# A helical minibinder against a phage terminase small subunit

The binder covers a mostly helical surface of a Brevundimonas phage terminase small subunit of the P27 family. Isoleucines form a nonpolar patch in the middle, flanked by polar side chains, a proline-bearing helix end and a pair of strands.

Target sequence: MTINNAGYLKAPAQLSKQAKKVWSEQVKAQPEGYFTPADGPSLEALVTAICSLRDANRTLEENGSMYSVGSQGQLIIHPAARIQNDAIRLINQTSQRLAIDPTSRKAQSGQPADDDAGEIGGLLA

Starting binder, a 64-residue design with two helices: MSQEERYLKAALDLYEEILEAQRALAKALAEAGASPGAQRKQQREEDAFQRKYEATKREYEALD

Backbone model:
């Protein structure tokens, strides 16, 4: 993973055109040098999840419904809806890990407890 | 556009996309008669992103 002359982490060459566009948008949303090569795998995961979300949304729109018919004839939620939910969960997780979610950015302070709460004072009670 | 404005705008755009997807799913679950537990779980996930969206939107508008 390398950094370009403008100070932005370069997208992996194997990413699709869509994924490379999302990558560029994400790195440019942060100051130059915010992402290091160590962030590459997490950023790739984020970008891939965003693309999966968009692909799932398109599939559901083309299907015209969030439903599909199961093998027994029952109505079930379309498989693309599961993909959509998984992508949203992954977006949330990777955004927190990369500290690019505004709420996570304010909350990043390290672990508050080195041990279980109260066990330092196990004799204090 | 400042770096902070660009950052907040990118977050808002993504949250809007997520919330649209979540609202469509919530409607589909209700129409399909999904269990109350499944609907509450979906609502909790949507509420979390709605709070993120609203907080981020306030910050973004404060820059304008």
């Amino acid at each position: 993973m390398t950094i370009n002359n403008a100070g932005y982490l370069k997208a992996p060459a194997q990413l699709s055109k869509q994924a490379k566009k999302v990558w560029s948008e994400q790195v440019k949303a942060q100051p130059e040098g915010y992402f290091t090569p160590a962030d590459g795998p997490s950023l790739e995961a984020l970008v891939t999840a965003i693309c999966s979300l968009r692909d799932a949304n398109r599939t559901l729109e083309e299907n015209g419904s969030m439903y599909s018919v199961g093998s027994q004839g029952q109505l079930i939620i379309h498989p693309a809806a599961r993909i959509q939910n998984d992508a949203i969960r992954l977006i949330n997780q990777t955004s927190q890990r990369l500290a690019i979610d505004p709420t996570s950015r304010k909350a990043q302070s390290g672990q508050p407890a080195d041990d279980d709460a109260g066990e330092i004072g196990g004799l204090l009670a | 556009m400042s770096q902070e404005e660009r950052y907040l705008k990118a977050a808002l755009d993504l949250y809007e996309e997520i919330l649209e997807a979540q609202r469509a799913l919530a409607k589909a679950l209700a129409e399909a008669g999904a269990s109350p537990g499944a609907q509450r779980k979906q609502q909790r996930e949507e509420d979390a992103f709605q709070r993120k969206y609203e907080a981020t939107k306030r910050e973004y508008e404060a820059l304008d």

All structures and binding effects here are computed, and none is measured. Each round is compared with the parent, the best design so far.

## The second helix

Round 1. In the event of p.Phe49Trp, affinity for the target will probably stay put. Either ring rests against target Ile88 and Asn92, so the larger one finds no new partner. Elsewhere, binder Leu29 leaves target Ile77, and binder Glu45 loses its salt bridge to target Arg89. The parent stays.

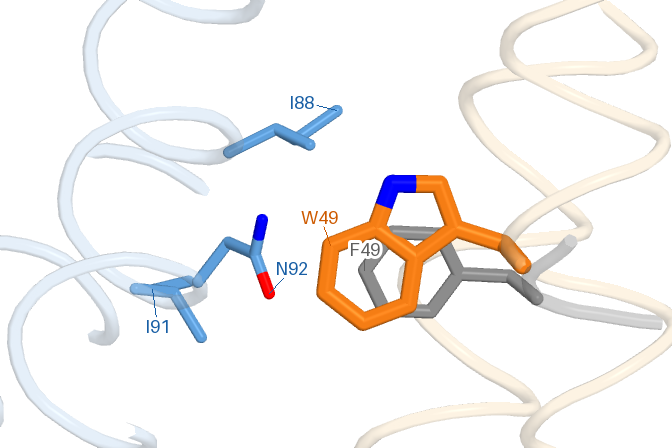
p.Phe49Trp beside target Ile88, Ile91 and Asn92, with the old side chain gray, the new one orange and target residues blue. Each close-up shows one of several predicted models, with close polar atoms joined by dashes; the text follows the consensus of the predictions, so the two can differ.

Round 2. The mutation p.Glu59Met is expected to improve binding. The glutamate only grazes target Lys106, whereas methionine lies against Pro102, Thr103 and Lys106. A flexible, uncharged chain plausibly suits the proline ring and its neighbors' carbon atoms better. This variant becomes the parent.

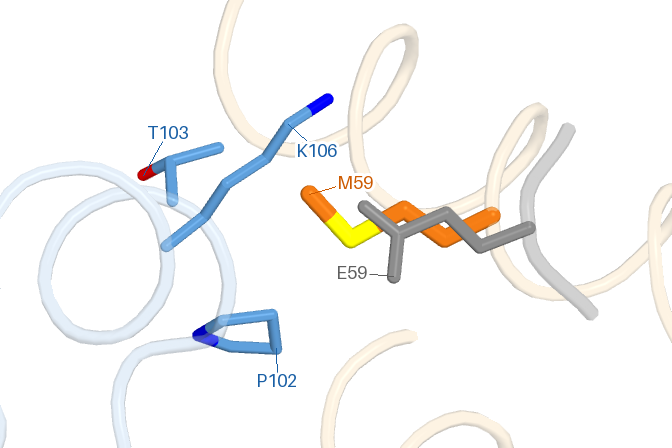
p.Glu59Met beside target Pro102, Thr103 and Lys106.

## Both helices around target Pro102

Round 3. Bearing p.Tyr7Met and p.Phe49Trp, the binder is predicted to bind more strongly. In the first helix, Met7 keeps target Gln30 and Pro102 but gives up tyrosine's packing and hydrogen bonds with Ile100 and Arg105. Trp49 keeps its predecessor's partners. Its neutral showing in round 1 points toward Met7, but that mutation is never tried alone, and the lost contacts do not explain a gain. Both carry forward.

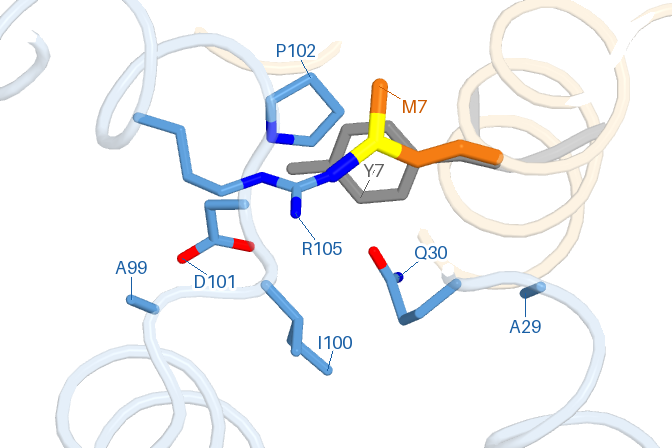
p.Tyr7Met among target Ala29, Gln30, Ile100, Pro102 and Arg105.

Round 4. Put simply, p.Gln3Arg with p.Leu14Gly should make this binder stick far less tightly. In the parent, Gln3 hydrogen-bonds to the backbone of target Ala29 and Gln30, while Leu14 meets Ile50 and Ile91. The variant has no reliable modelled placement. Glycine removes a nonpolar side chain and tends to destabilize helices, but arginine may share the blame. Neither is kept.

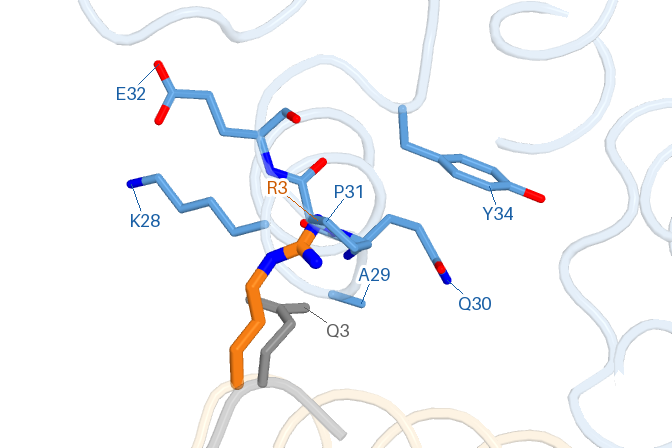
p.Gln3Arg near target Lys28 through Glu32, with the variant overlaid on the parent's pose.

Round 5. Predicted effect on affinity, p.Met59Ala: strongly detrimental. Methionine touches target Pro102 in this parent, while alanine holds no lasting contact. Reach seems to matter here, although one lost contact hardly explains so large a drop. Met59 stays.

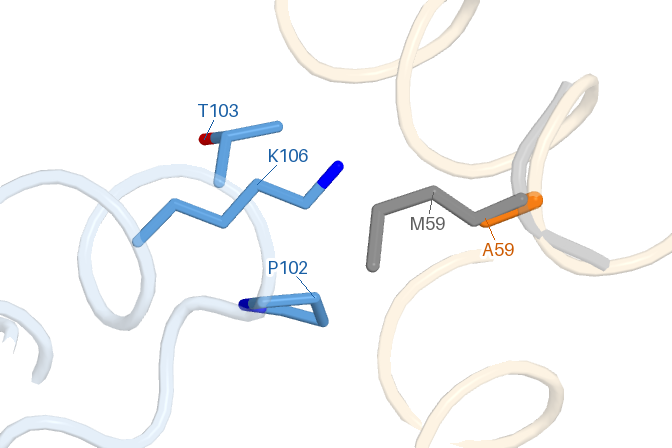
p.Met59Ala beside target Pro102, Thr103 and Lys106.

## The middle of the first helix

Round 6. In the event of p.Leu14Val, affinity will probably increase. Valine meets the same target residues, Ile50 and Ile91, while binder Glu17 gains contact with Leu53 and a backbone hydrogen bond with Asn57. Some contacts elsewhere disappear, but the shorter side chain may let this stretch of helix settle closer. Val14 joins the parent.

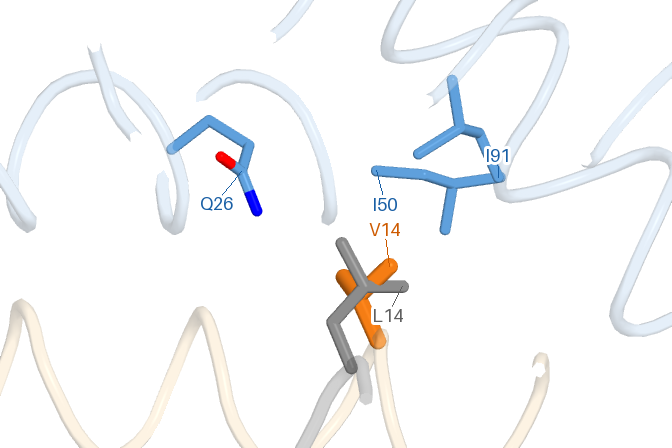
p.Leu14Val beside target Gln26, Ile50 and Ile91.

Round 7. Combining p.Val14Ala and p.Ile18Arg is expected to weaken binding greatly. The parent sets Val14 against target Ile50 and Ile91, and Ile18 against Ile88, but the variant cannot be placed with confidence. Shrinking one nonpolar side chain and charging the other could each spoil the fit to these isoleucines. Both are dropped.

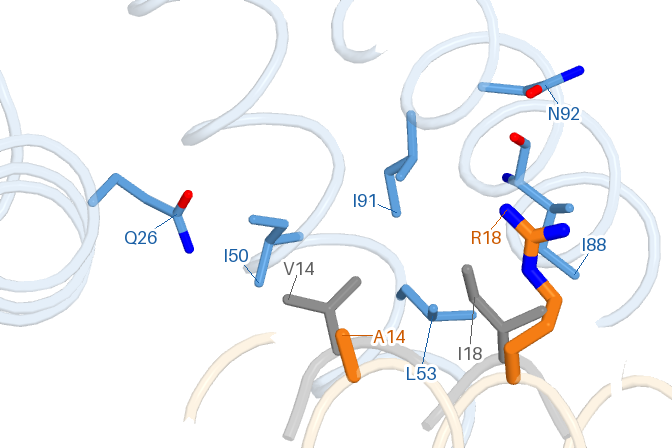
p.Val14Ala and p.Ile18Arg near target Ile50, Ile88 and Ile91, with the variant overlaid on the parent's pose.

Round 8. Bearing p.Glu17Asp, the binder is predicted to bind with about unchanged strength. Aspartate loses a hydrogen bond to target Asn57 but keeps the backbone one, the packing against Leu53 and Arg54, and the salt bridge to Arg54. Either acid apparently serves, and Glu17 remains.

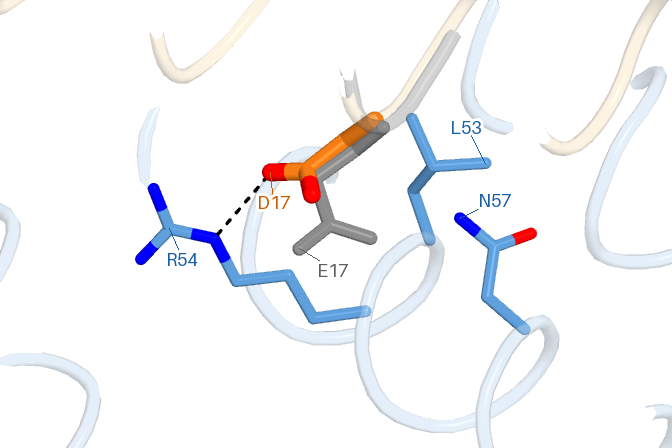
p.Glu17Asp beside target Leu53, Arg54 and Asn57.

Round 9. Put simply, p.Ala21Val should make this binder stick less tightly. Valine adds target Ile88 to alanine's contact with Gln84. However, binder Val14 loses Ile50 and Ile91, and binder Glu17 loses Leu53, suggesting that the added bulk props the helix away. Ala21 stays.

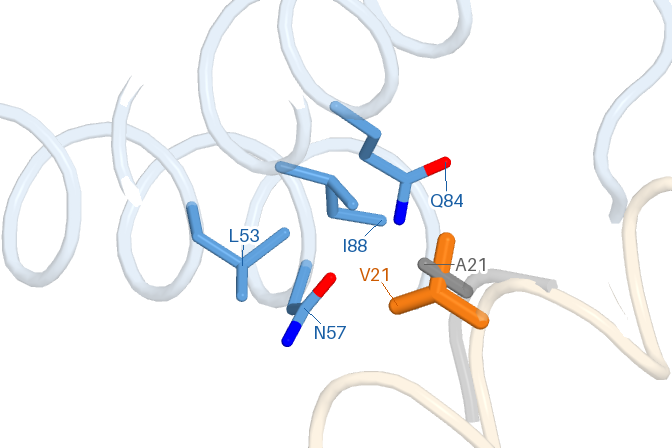
p.Ala21Val beside target Leu53, Asn57, Gln84 and Ile88.

## Along the length of the first helix

Round 10. Effect on affinity, p.Met7Trp: essentially none expected. Methionine touches only target Pro102 here. Tryptophan adds Ala29, Gln30, Arg105 and a hydrogen bond to the Ile100 backbone, but binder Gln3 loses its hydrogen bonds to the Lys28 and Gln30 backbone. The changes may cancel, and Met7 is retained.

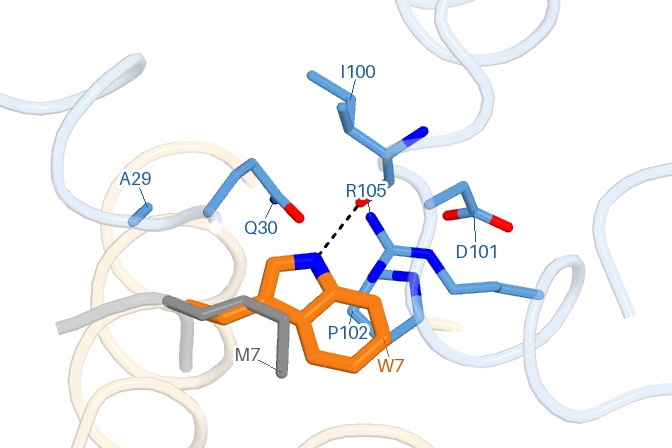
p.Met7Trp among target Ala29, Gln30, Ile100, Pro102 and Arg105.

Round 11. With p.Glu31His, affinity will probably stay put. Glutamate merely brushes target Tyr67, and histidine has no consistent partner. This position seems too peripheral to matter much, and the parent stands.

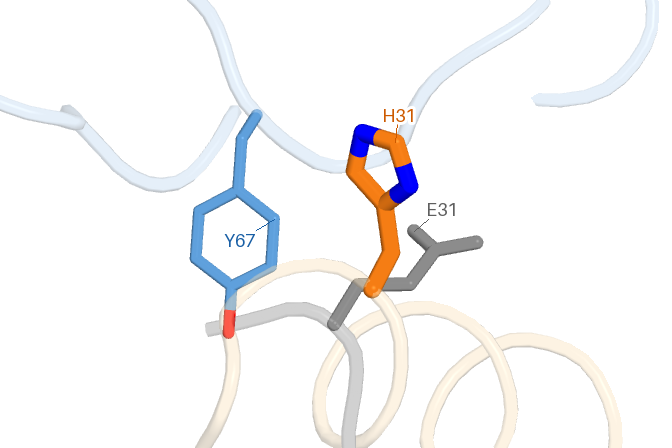
p.Glu31His near target Tyr67.

Round 12. The pair p.Ala10Val and p.Glu20Leu is expected to improve binding. Alanine only skims target Gln26 and Ala29, whereas valine sits against Ala29. Leucine has less contact with target Asn57 than glutamate has, but removes a negative charge near target Glu61. Better packing, less repulsion or both could be responsible. Both enter the parent.

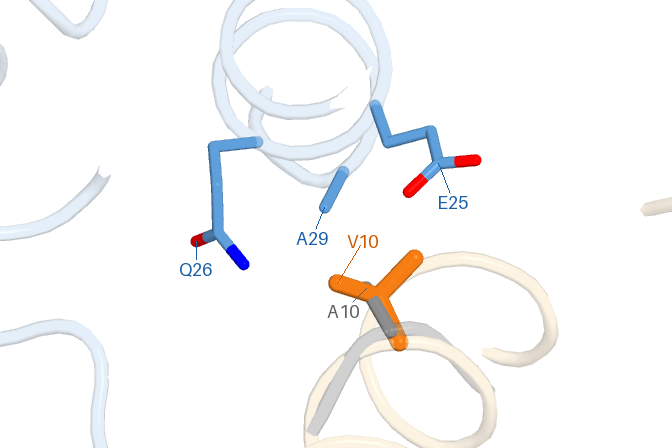
p.Ala10Val beside target Glu25, Gln26 and Ala29.

Round 13. Bearing p.Ala11Ser, the binder should bind about as strongly as before. Both small side chains touch target Pro102, and the hydroxyl gains no hydrogen bond to the target. Ala11 stays.

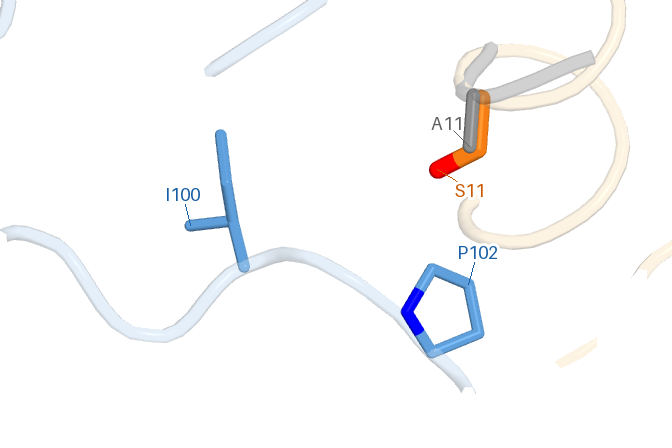
p.Ala11Ser beside target Ile100 and Pro102.

Round 14. Put simply, p.Val14Leu with p.Gln42Asn is predicted to loosen the binder's hold. Leucine touches target Ile91 as well as valine's Ile50, but binder Glu17 loses Leu53 and its hydrogen bonds with Asn57. Position 42, in the second helix, makes no stable target contact in either form. The echo of round 6 implicates leucine, though Asn42 cannot be cleared. Neither is kept.

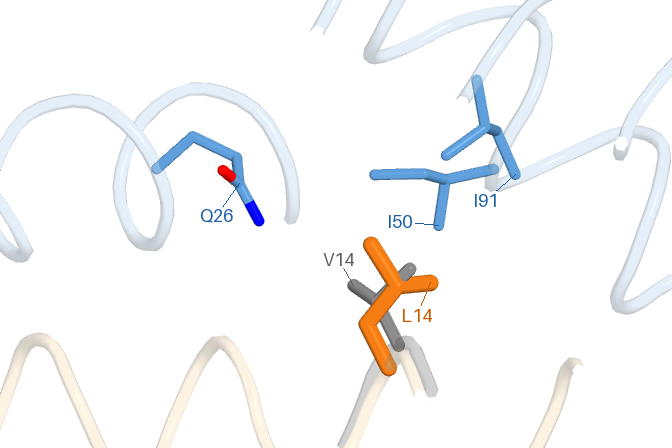
p.Val14Leu beside target Gln26, Ile50 and Ile91.

## The edge near target Met66

Round 15. Effect on affinity, p.Leu25Gln: little or none expected. Late in the first helix, leucine lies against target Met66, Ala81 and Asn85. Glutamine keeps Met66 and hydrogen-bonds to Gln84 and the Ala81 backbone, apparently an even trade on this partly polar surface. Leu25 remains.

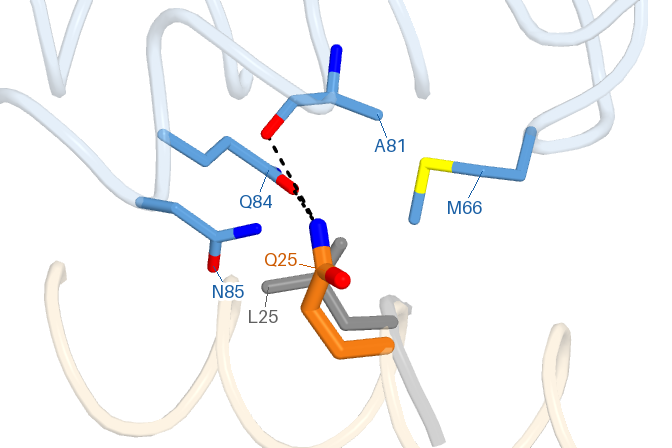
p.Leu25Gln among target Met66, Ala81, Gln84 and Asn85.

Round 16. In the event of p.Ala28Asp, affinity will probably hold steady. Aspartate keeps alanine's contact with target Met66, hydrogen-bonds to its backbone and reaches Ser65. Meanwhile, binder Gln22 leaves target Ile88 and binder Leu25 leaves Ala81, perhaps offsetting the additions. The parent is unchanged.

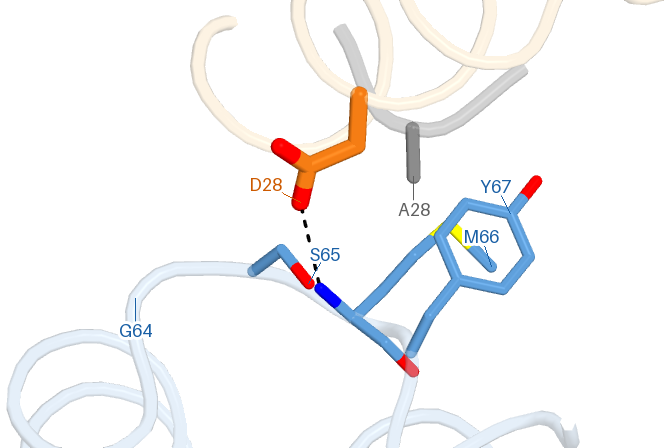
p.Ala28Asp beside target Gly64, Ser65, Met66 and Tyr67.

Round 17. Together, p.Gln22Leu and p.Leu25Gln are expected to leave binding about as is. Leu22 meets target Ile88 just as glutamine does. Gln25 keeps Met66 and exchanges packing on Ala81 and Asn85 for hydrogen bonds to Gln84 and Asn85. This edge seems to accept either chemistry, and neither mutation is adopted.

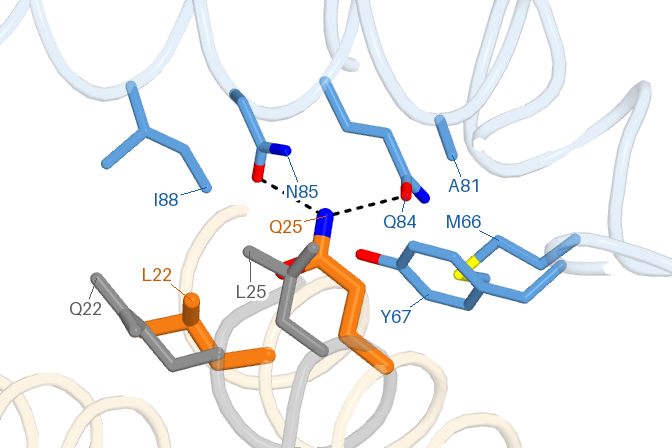
p.Gln22Leu and p.Leu25Gln near target Met66, Gln84, Asn85 and Ile88.

## The whole interface

The best design comes from round 12 and carries p.Tyr7Met, p.Ala10Val, p.Leu14Val, p.Glu20Leu, p.Phe49Trp and p.Glu59Met. It is predicted to bind far better than the starting binder, with a confidently modelled interface.

Final sequence: MSQEERMLKVALDVYEEILLAQRALAKALAEAGASPGAQRKQQREEDAWQRKYEATKRMYEALD

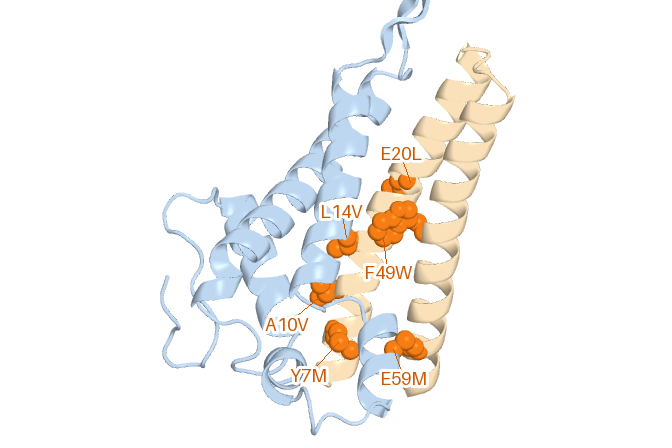
The final complex, with the target pale blue, the binder pale orange and side chains that differ from the start as orange spheres.

The predictions favor closely fitted nonpolar side chains against the target's isoleucines: valine at binder position 14, isoleucine at 18 and either tested aromatic at 49. Nearby, they favor a small alanine at 21 and an acid at 17, facing target Arg54. Around target Pro102, they favor a long methionine at 59 and accept methionine or tryptophan at 7 and alanine or serine at 11. Val10 and Leu20 are supported only as a pair, while positions 22, 25, 28 and 31 tolerate the alternatives tried.

The predictions argue against shortening Met59 to alanine or enlarging Ala21 to valine. They also disfavor glycine, alanine or leucine at 14 and arginine at 3 or 18, though each of those mutations comes with a second one. Extra contacts at one position bring no predicted benefit in the rounds where its neighbors lose their own.